Designing a nanobody against a PucR family regulator

The target, a PucR family transcriptional regulator from Actinomycetes: MTTVLSPLLEARGGPESLLGTLEAVFASQGNQTAAARRLGVSTRAVTYRLERIRRLTGFSPDDPTQRFTLETAVLGARLLDWPAHPLR

The starting nanobody: EVQLQASGGGFVQPGGSLRLSCAASGSTSSIDVMGWFRQAPGKEREFVSAINLRSSGSSYYADSVKGRFTISRDNSKNTVYLQMNSLRAEDTATYYCAPLNPVVDVDAYKYWGQGTQVTVSS

Predicted structure:
């Protein structure tokens, strides 16, 4: 089963840190320093995780269309409690 | 294939109310989450609200609309609603509905449609 976010399942340590990073960045309107504060990590860690997300998914938060795709996918995942709760 | 139709927009004064509808037809059994979005001219698309269609109907709202907008569903009509109260000039936009499944069909945004215009003006 393939989704925009399915490649994150292959991340070392599981997908949660990357999903949480996307949420924090979107909640901070793209401000990575503010996202880092929300997450309790360094700004460098946020930058690294965003690069991992780009490499795994092929979607970049820097592109407005691709950012919208990532944002909507994350919102859907959280509402469905994916990946812990499988989709139909 | 799924067809989504947003409707119910109109012209309203600040403080007024409107109720938007998103009717789904076709192969709707695969839609687990439905979302409302809006776009004003010259601005990027903005998330408004979403609802989980699979269970008790848990929902989520953008901070800018919390307390003013309510998302709901009527499964017998395959329709999702957005009740908009206490409308402000900033809510002026074209409103769209679209599925938000994380098992997203790569063409999910082809269901975007023409939307429904909401104009809030004093």

The site is a largely hydrophobic helical surface on the target, including Phe68, Thr69, Thr72, Leu75, Leu79 and Leu80, flanked by both chain ends. Numbering is sequential along each chain, not an antibody scheme. All structures and effects on binding are computational calls, not measurements. Each round makes swaps in the current lead, the best design so far.

Problem: Do phenylalanine in place of Val33 (CDR1) and proline in place of Tyr109 (CDR3) help or harm predicted binding?

Solution: They harm it badly, leaving no reliable pose. Val33 rests against target Leu79 and Leu80, where a ring may not fit, and proline cannot reproduce Tyr109's hydrogen bond to target Thr72. Either could be responsible.

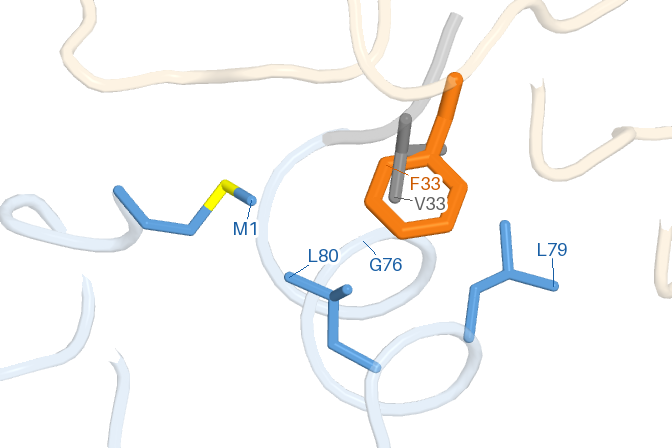
Phenylalanine in place of Val33 near target Leu79 and Leu80, with old side chains gray, new ones orange and target residues blue. Here and below, any dashes link polar atoms that lie close in one sampled model; the description keeps to bonds found in a majority of the models.

Problem: Do valine in place of Ala50 and aspartate in place of Asn52, both in CDR2, affect predicted binding?

Solution: Yes, they weaken it, and placement becomes uncertain. Ala50 only grazes target Leu79, but Asn52 hydrogen-bonds to its backbone. Aspartate lacks the amide donor, which may matter.

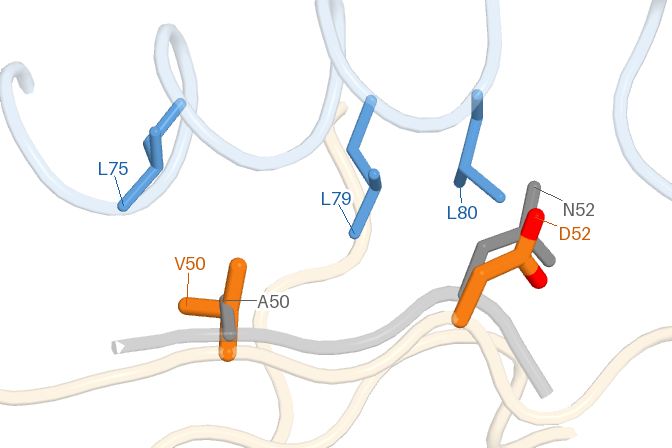
The swaps at 50 and 52 near target Leu75, Leu79 and Leu80.

Problem: In the model, do glutamate in place of Asp32 (CDR1) and aspartate in place of Arg54 (CDR2) tighten or loosen the complex?

Solution: They loosen it, with no dependable pose. Asp32 forms a salt bridge with target Arg88, while Arg54 puts a like charge beside it. Two acids seem suitable there, so charge alone does not explain this.

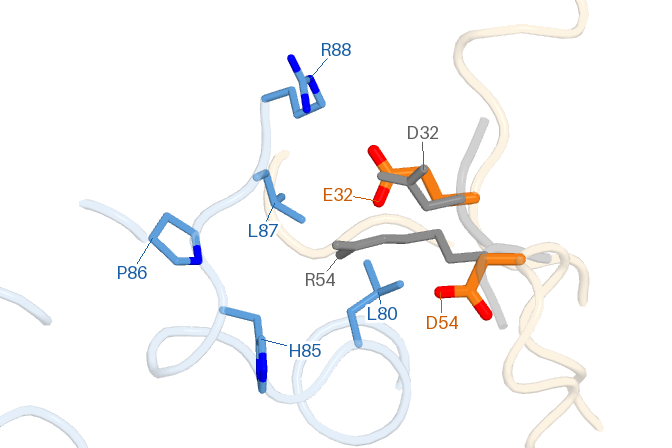
The swaps at 32 and 54 near target Leu80 and Arg88.

Problem: Do isoleucine in place of Arg54 and histidine in place of Leu100 (CDR3) help or harm predicted binding?

Solution: They harm it, and the pose is unresolved. Arg54's contact with target Arg88 is at stake, and polar histidine may suit target Leu75 less than leucine does.

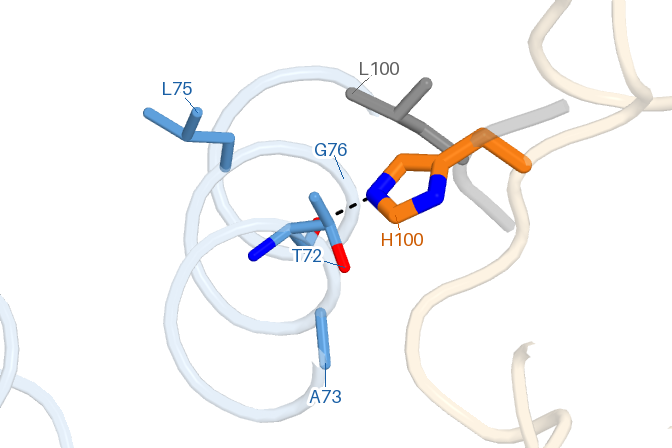
Histidine in place of Leu100 near target Thr72 and Leu75.

Problem: Does histidine in place of Tyr109 do anything to predicted binding?

Solution: Not really, and the lead stays. Tyrosine's contacts with target Thr69 and Thr72 vanish, while binder Leu100 reaches target Thr72 and binder Tyr60 reaches target Arg78. The tyrosine appears dispensable.

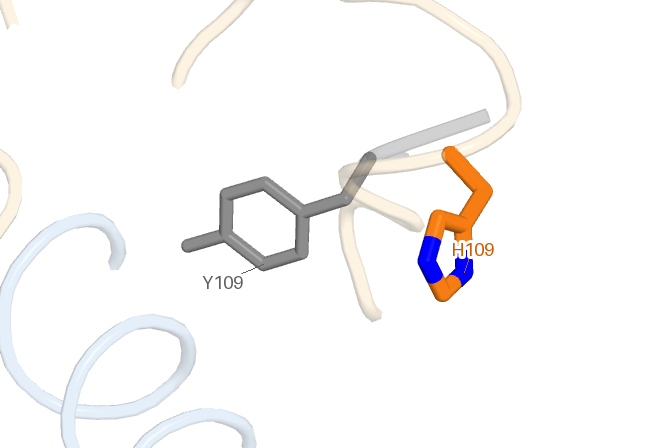
Histidine in place of Tyr109, with no target residue close enough to draw.

Problem: Do tyrosine in place of Asp32 and tryptophan in place of Asn52 tighten or loosen the modelled complex?

Solution: They loosen it, and no convincing pose emerges. Bulky rings replace small polar partners of target Arg88 and the Leu79 backbone, possibly crowding the site.

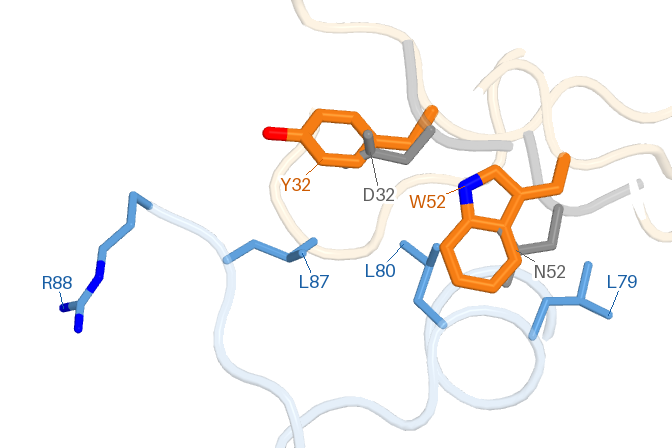
The swaps at 32 and 52 near target Leu79, Leu80 and Arg88.

Problem: Do isoleucine in place of Val104 and leucine in place of Val106, both in CDR3, help or harm predicted binding?

Solution: They help, and both enter the current lead. Position 104 loses its faint touch on the target's N-terminus, but 106, previously unengaged, now lies against target Phe68 and Thr72. That hydrophobic reach is a plausible cause, though untested alone. Binder Ser29's backbone also gains a hydrogen bond to target Arg88.

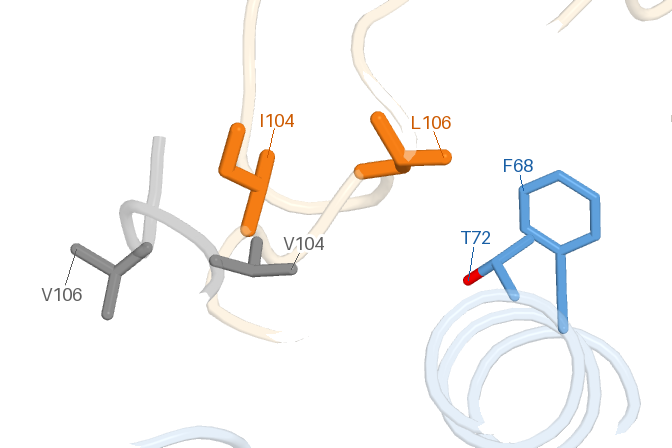
The swaps at 104 and 106, with target Phe68 and Thr72.

Problem: Do serine in place of Arg54 and arginine in place of Leu106 affect predicted binding?

Solution: Yes, they weaken it, leaving the pose in doubt. Arg54 in this lead hydrogen-bonds to target Leu80's backbone, perhaps beyond serine's reach, and a charge at 106 may sit poorly against target Phe68.

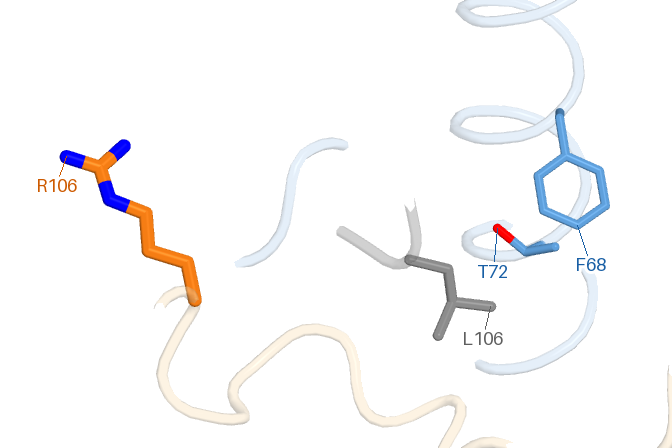
Arginine in place of Leu106 near target Phe68 and Thr72.

Problem: Do glycine in place of Asp32 and proline in place of Val103 (CDR3) tighten or loosen the modelled complex?

Solution: They loosen it, with no trustworthy placement. Glycine cannot pair with target Arg88, and proline may distort the loop where Val103 meets target Met1, Thr2 and Thr3.

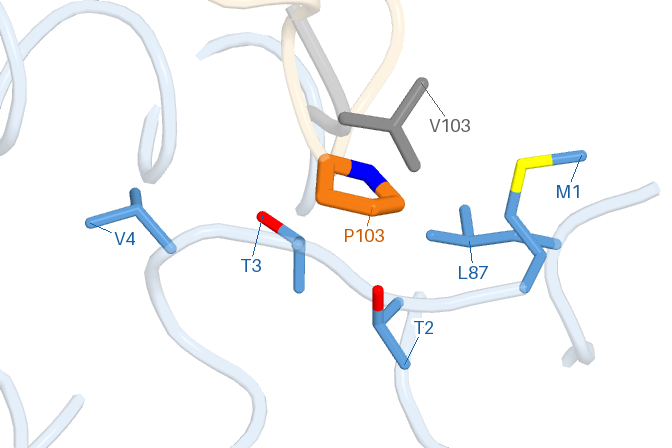
Proline in place of Val103 near target Met1, Thr2 and Thr3.

Problem: Do proline in place of Arg54 and aspartate in place of Leu106 help or harm predicted binding?

Solution: They harm it, and the binder shifts. Position 54 loses its bond to target Leu80, while 106 leaves target Phe68 and Thr72 for Phe59. Binder Tyr60 also loses target Leu75. New CDR3 contacts apparently do not compensate.

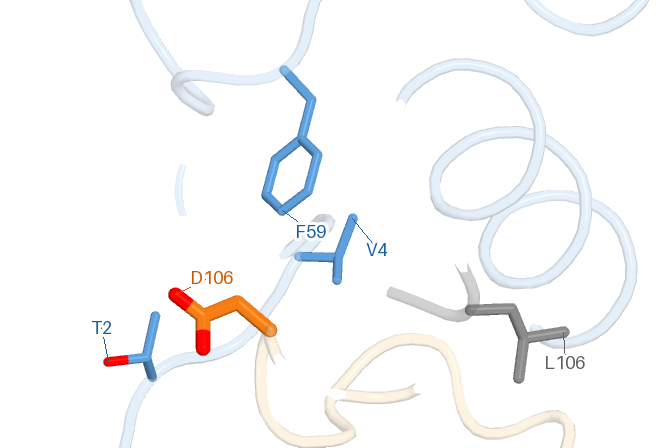
Aspartate in place of Leu106 near target Thr2, Val4 and Phe59.

Problem: Do leucine in place of Asn52 and serine in place of Leu100 affect predicted binding?

Solution: Yes, they weaken it sharply, and no firm pose remains. Leucine's side chain cannot hydrogen-bond to target Leu79, and serine offers little surface to cover target Thr72.

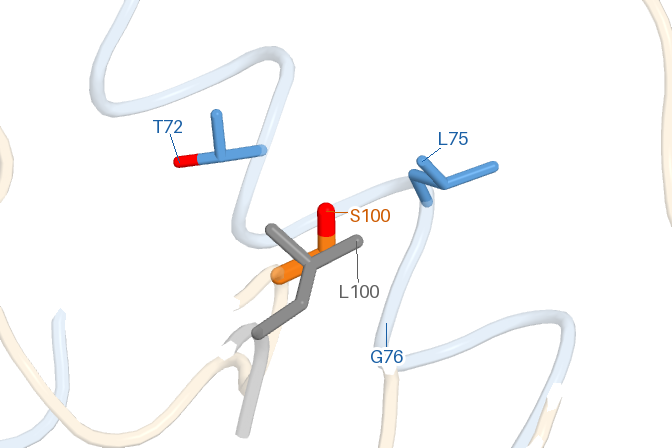
Serine in place of Leu100 near target Thr72, Leu75 and Gly76.

Problem: Do alanine in place of Asp32 and isoleucine in place of Leu106 tighten or loosen the modelled complex?

Solution: They loosen it, and the pose moves. Alanine keeps target Leu80 but loses the salt bridge. Isoleucine trades target Phe68 and Thr72 for Val4, Phe59 and a backbone bond to Thr2, hinting that shape matters alongside hydrophobicity.

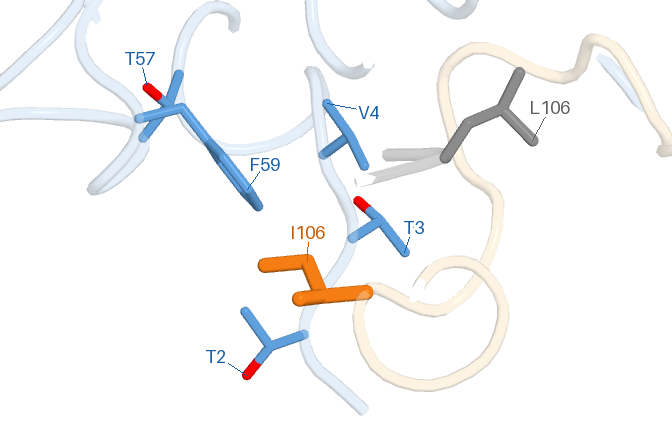
Isoleucine in place of Leu106 near target Thr2, Val4 and Phe59.

Problem: Do arginine in place of Ser29 (CDR1) and methionine in place of Ser58 (CDR2) help or harm predicted binding?

Solution: They help, and both carry forward. Position 29 loses its bond to target Arg88, while methionine settles against target Leu79, which serine only brushes. Binder Pro102 moves its backbone hydrogen bond from target Thr3 to Leu5. The added hydrophobic cover may contribute, but neither swap is isolated.

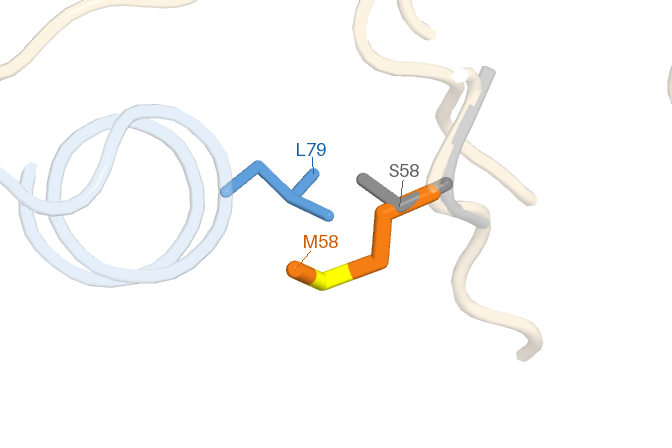
Methionine in place of Ser58 beside target Leu79.

Problem: Does tyrosine in place of Asp32, on its own, affect predicted binding?

Solution: Yes, it weakens it greatly. Tyrosine keeps target Leu80 and adds Leu87, but exchanges the Arg88 salt bridge for a bond to that residue's backbone. Binder Asp105 loses target Thr69, and binder Pro102 stops nestling against target Leu5, so the ring may unsettle CDR3.

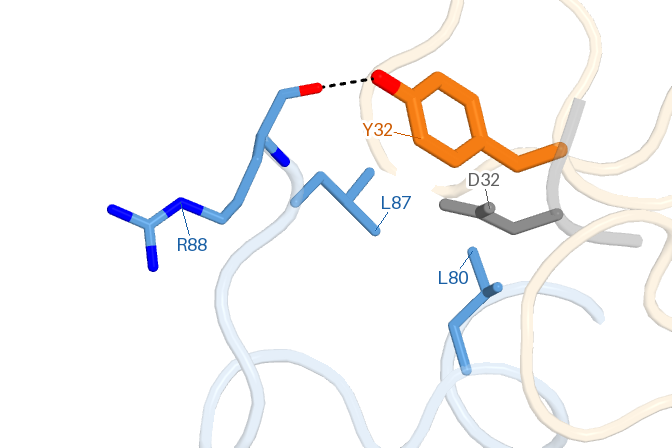
Tyrosine in place of Asp32 near target Leu80, Leu87 and Arg88.

Problem: Do tryptophan in place of Asp32 and tyrosine in place of Asp105 (CDR3) tighten or loosen the modelled complex?

Solution: They loosen it. Tryptophan keeps target Leu80 without the salt bridge. Tyrosine spreads across target Thr2, Val4 and Phe59 but loses the hydrogen bond to Thr69, and binder Val103 lets go of target Thr3 and Leu87. The new contacts seem a poor trade.

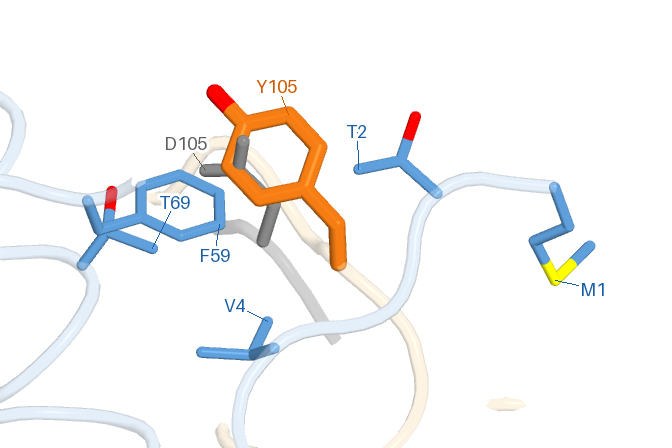
Tyrosine in place of Asp105 near target Thr2, Val4, Phe59 and Thr69.

Problem: Does leucine in place of Val103 help or harm predicted binding?

Solution: It harms it badly. Leucine retains target Thr3 and Leu87 and adds Ser6, so the contacts do not explain the drop. Valine's compact, branched shape may suit the loop better.

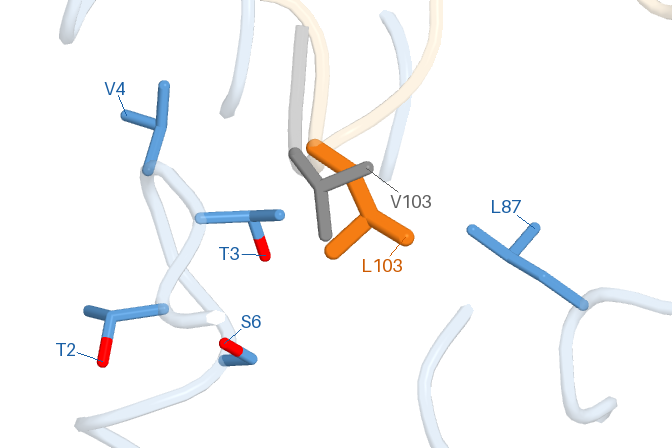
Leucine in place of Val103 near target Thr3, Ser6 and Leu87.

Problem: Does glycine in place of Asp107 (CDR3) affect predicted binding?

Solution: Yes, it strengthens it, and joins the current lead. Aspartate's contact with target Thr65 gives way to a backbone hydrogen bond with target Thr69. Glycine's flexibility probably allows that approach.

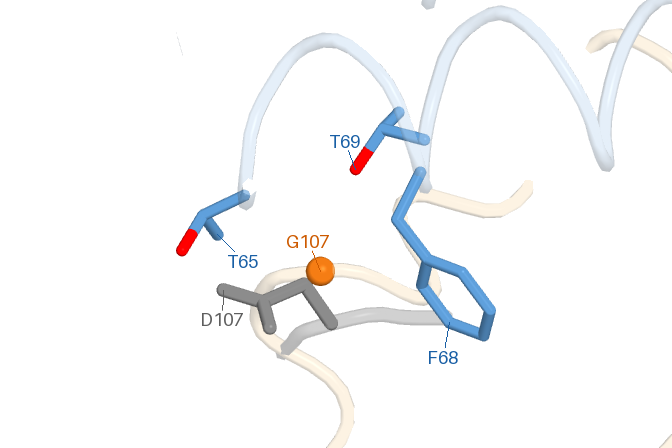
Glycine in place of Asp107 near target Thr65, Phe68 and Thr69.

Problem: Do tyrosine in place of Asp32 and leucine in place of Val103 together tighten or loosen the modelled complex?

Solution: They loosen it. Tyrosine adds target Leu87, while leucine trades target Thr3 for Ser6. Asp32 in this lead touches only target Leu80, so a lost salt bridge is not the explanation here.

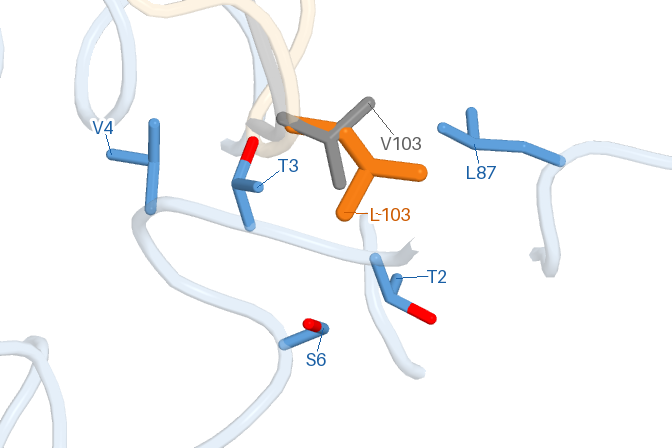
Leucine in place of Val103 near target Thr3, Ser6 and Leu87.

Problem: Do leucine in place of Val103 and valine in place of Ile104 help or harm predicted binding?

Solution: They harm it. Leucine again adds target Ser6, and either residue at 104 merely skims target Val4 and Thr69. Leucine's showing alone makes it the likelier cause.

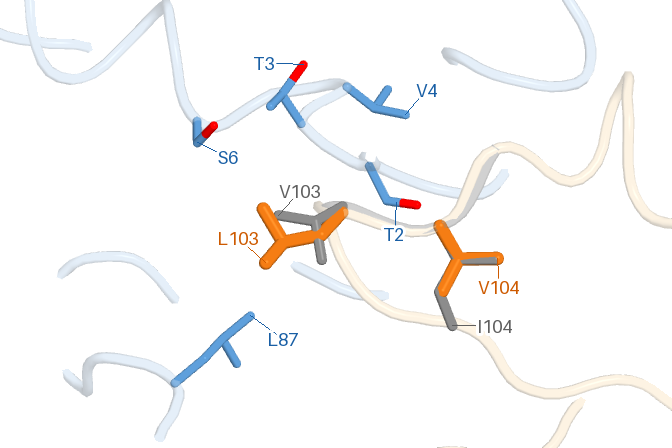
The swaps at 103 and 104 near target Thr3, Val4, Ser6 and Leu87.

The best design carries Arg29, Met58, Ile104, Leu106 and Gly107. Its predicted binding is far better than the starting nanobody's, with a confidently modelled interface.

Its sequence: EVQLQASGGGFVQPGGSLRLSCAASGSTRSIDVMGWFRQAPGKEREFVSAINLRSSGMSYYADSVKGRFTISRDNSKNTVYLQMNSLRAEDTATYYCAPLNPVIDLGAYKYWGQGTQVTVSS

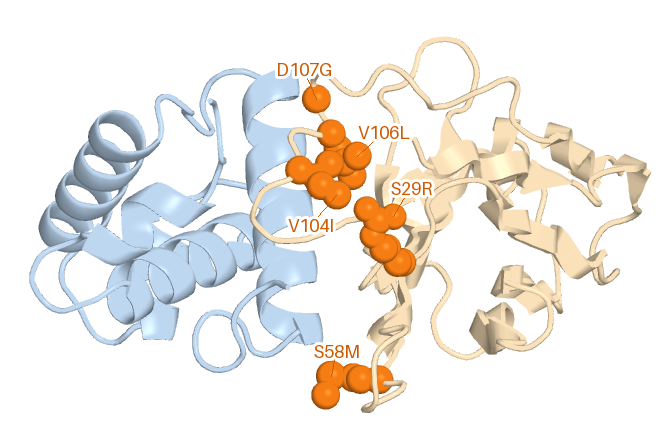
The final complex, with the target pale blue, the binder pale orange and side chains changed from the start as orange spheres.

The predictions favor hydrophobic cover along the target's helical face. Binder Phe37, Leu106 and Trp112 meet target Phe68; binder Phe47, Tyr60 and Leu100 meet target Leu75; and binder Val33 and Met58 meet target Leu79. Binder Pro102 and compact Val103 engage the target's chain ends.

They also favor small, well-placed hydrogen-bond partners: binder Asn52 for the backbone of target Leu79, and binder Asp105 and the Gly107 backbone for target Thr69. Binder Asp32 and Arg54, beside target Leu80, are best retained, while Tyr109 appears replaceable by histidine.

The clearest swaps to avoid are tyrosine at 32 and leucine at 103, each predicted to be harmful alone despite added contacts. Polar residues at 100, charges or isoleucine at 106 and replacements for Asn52 also fare poorly, though only paired swaps test them.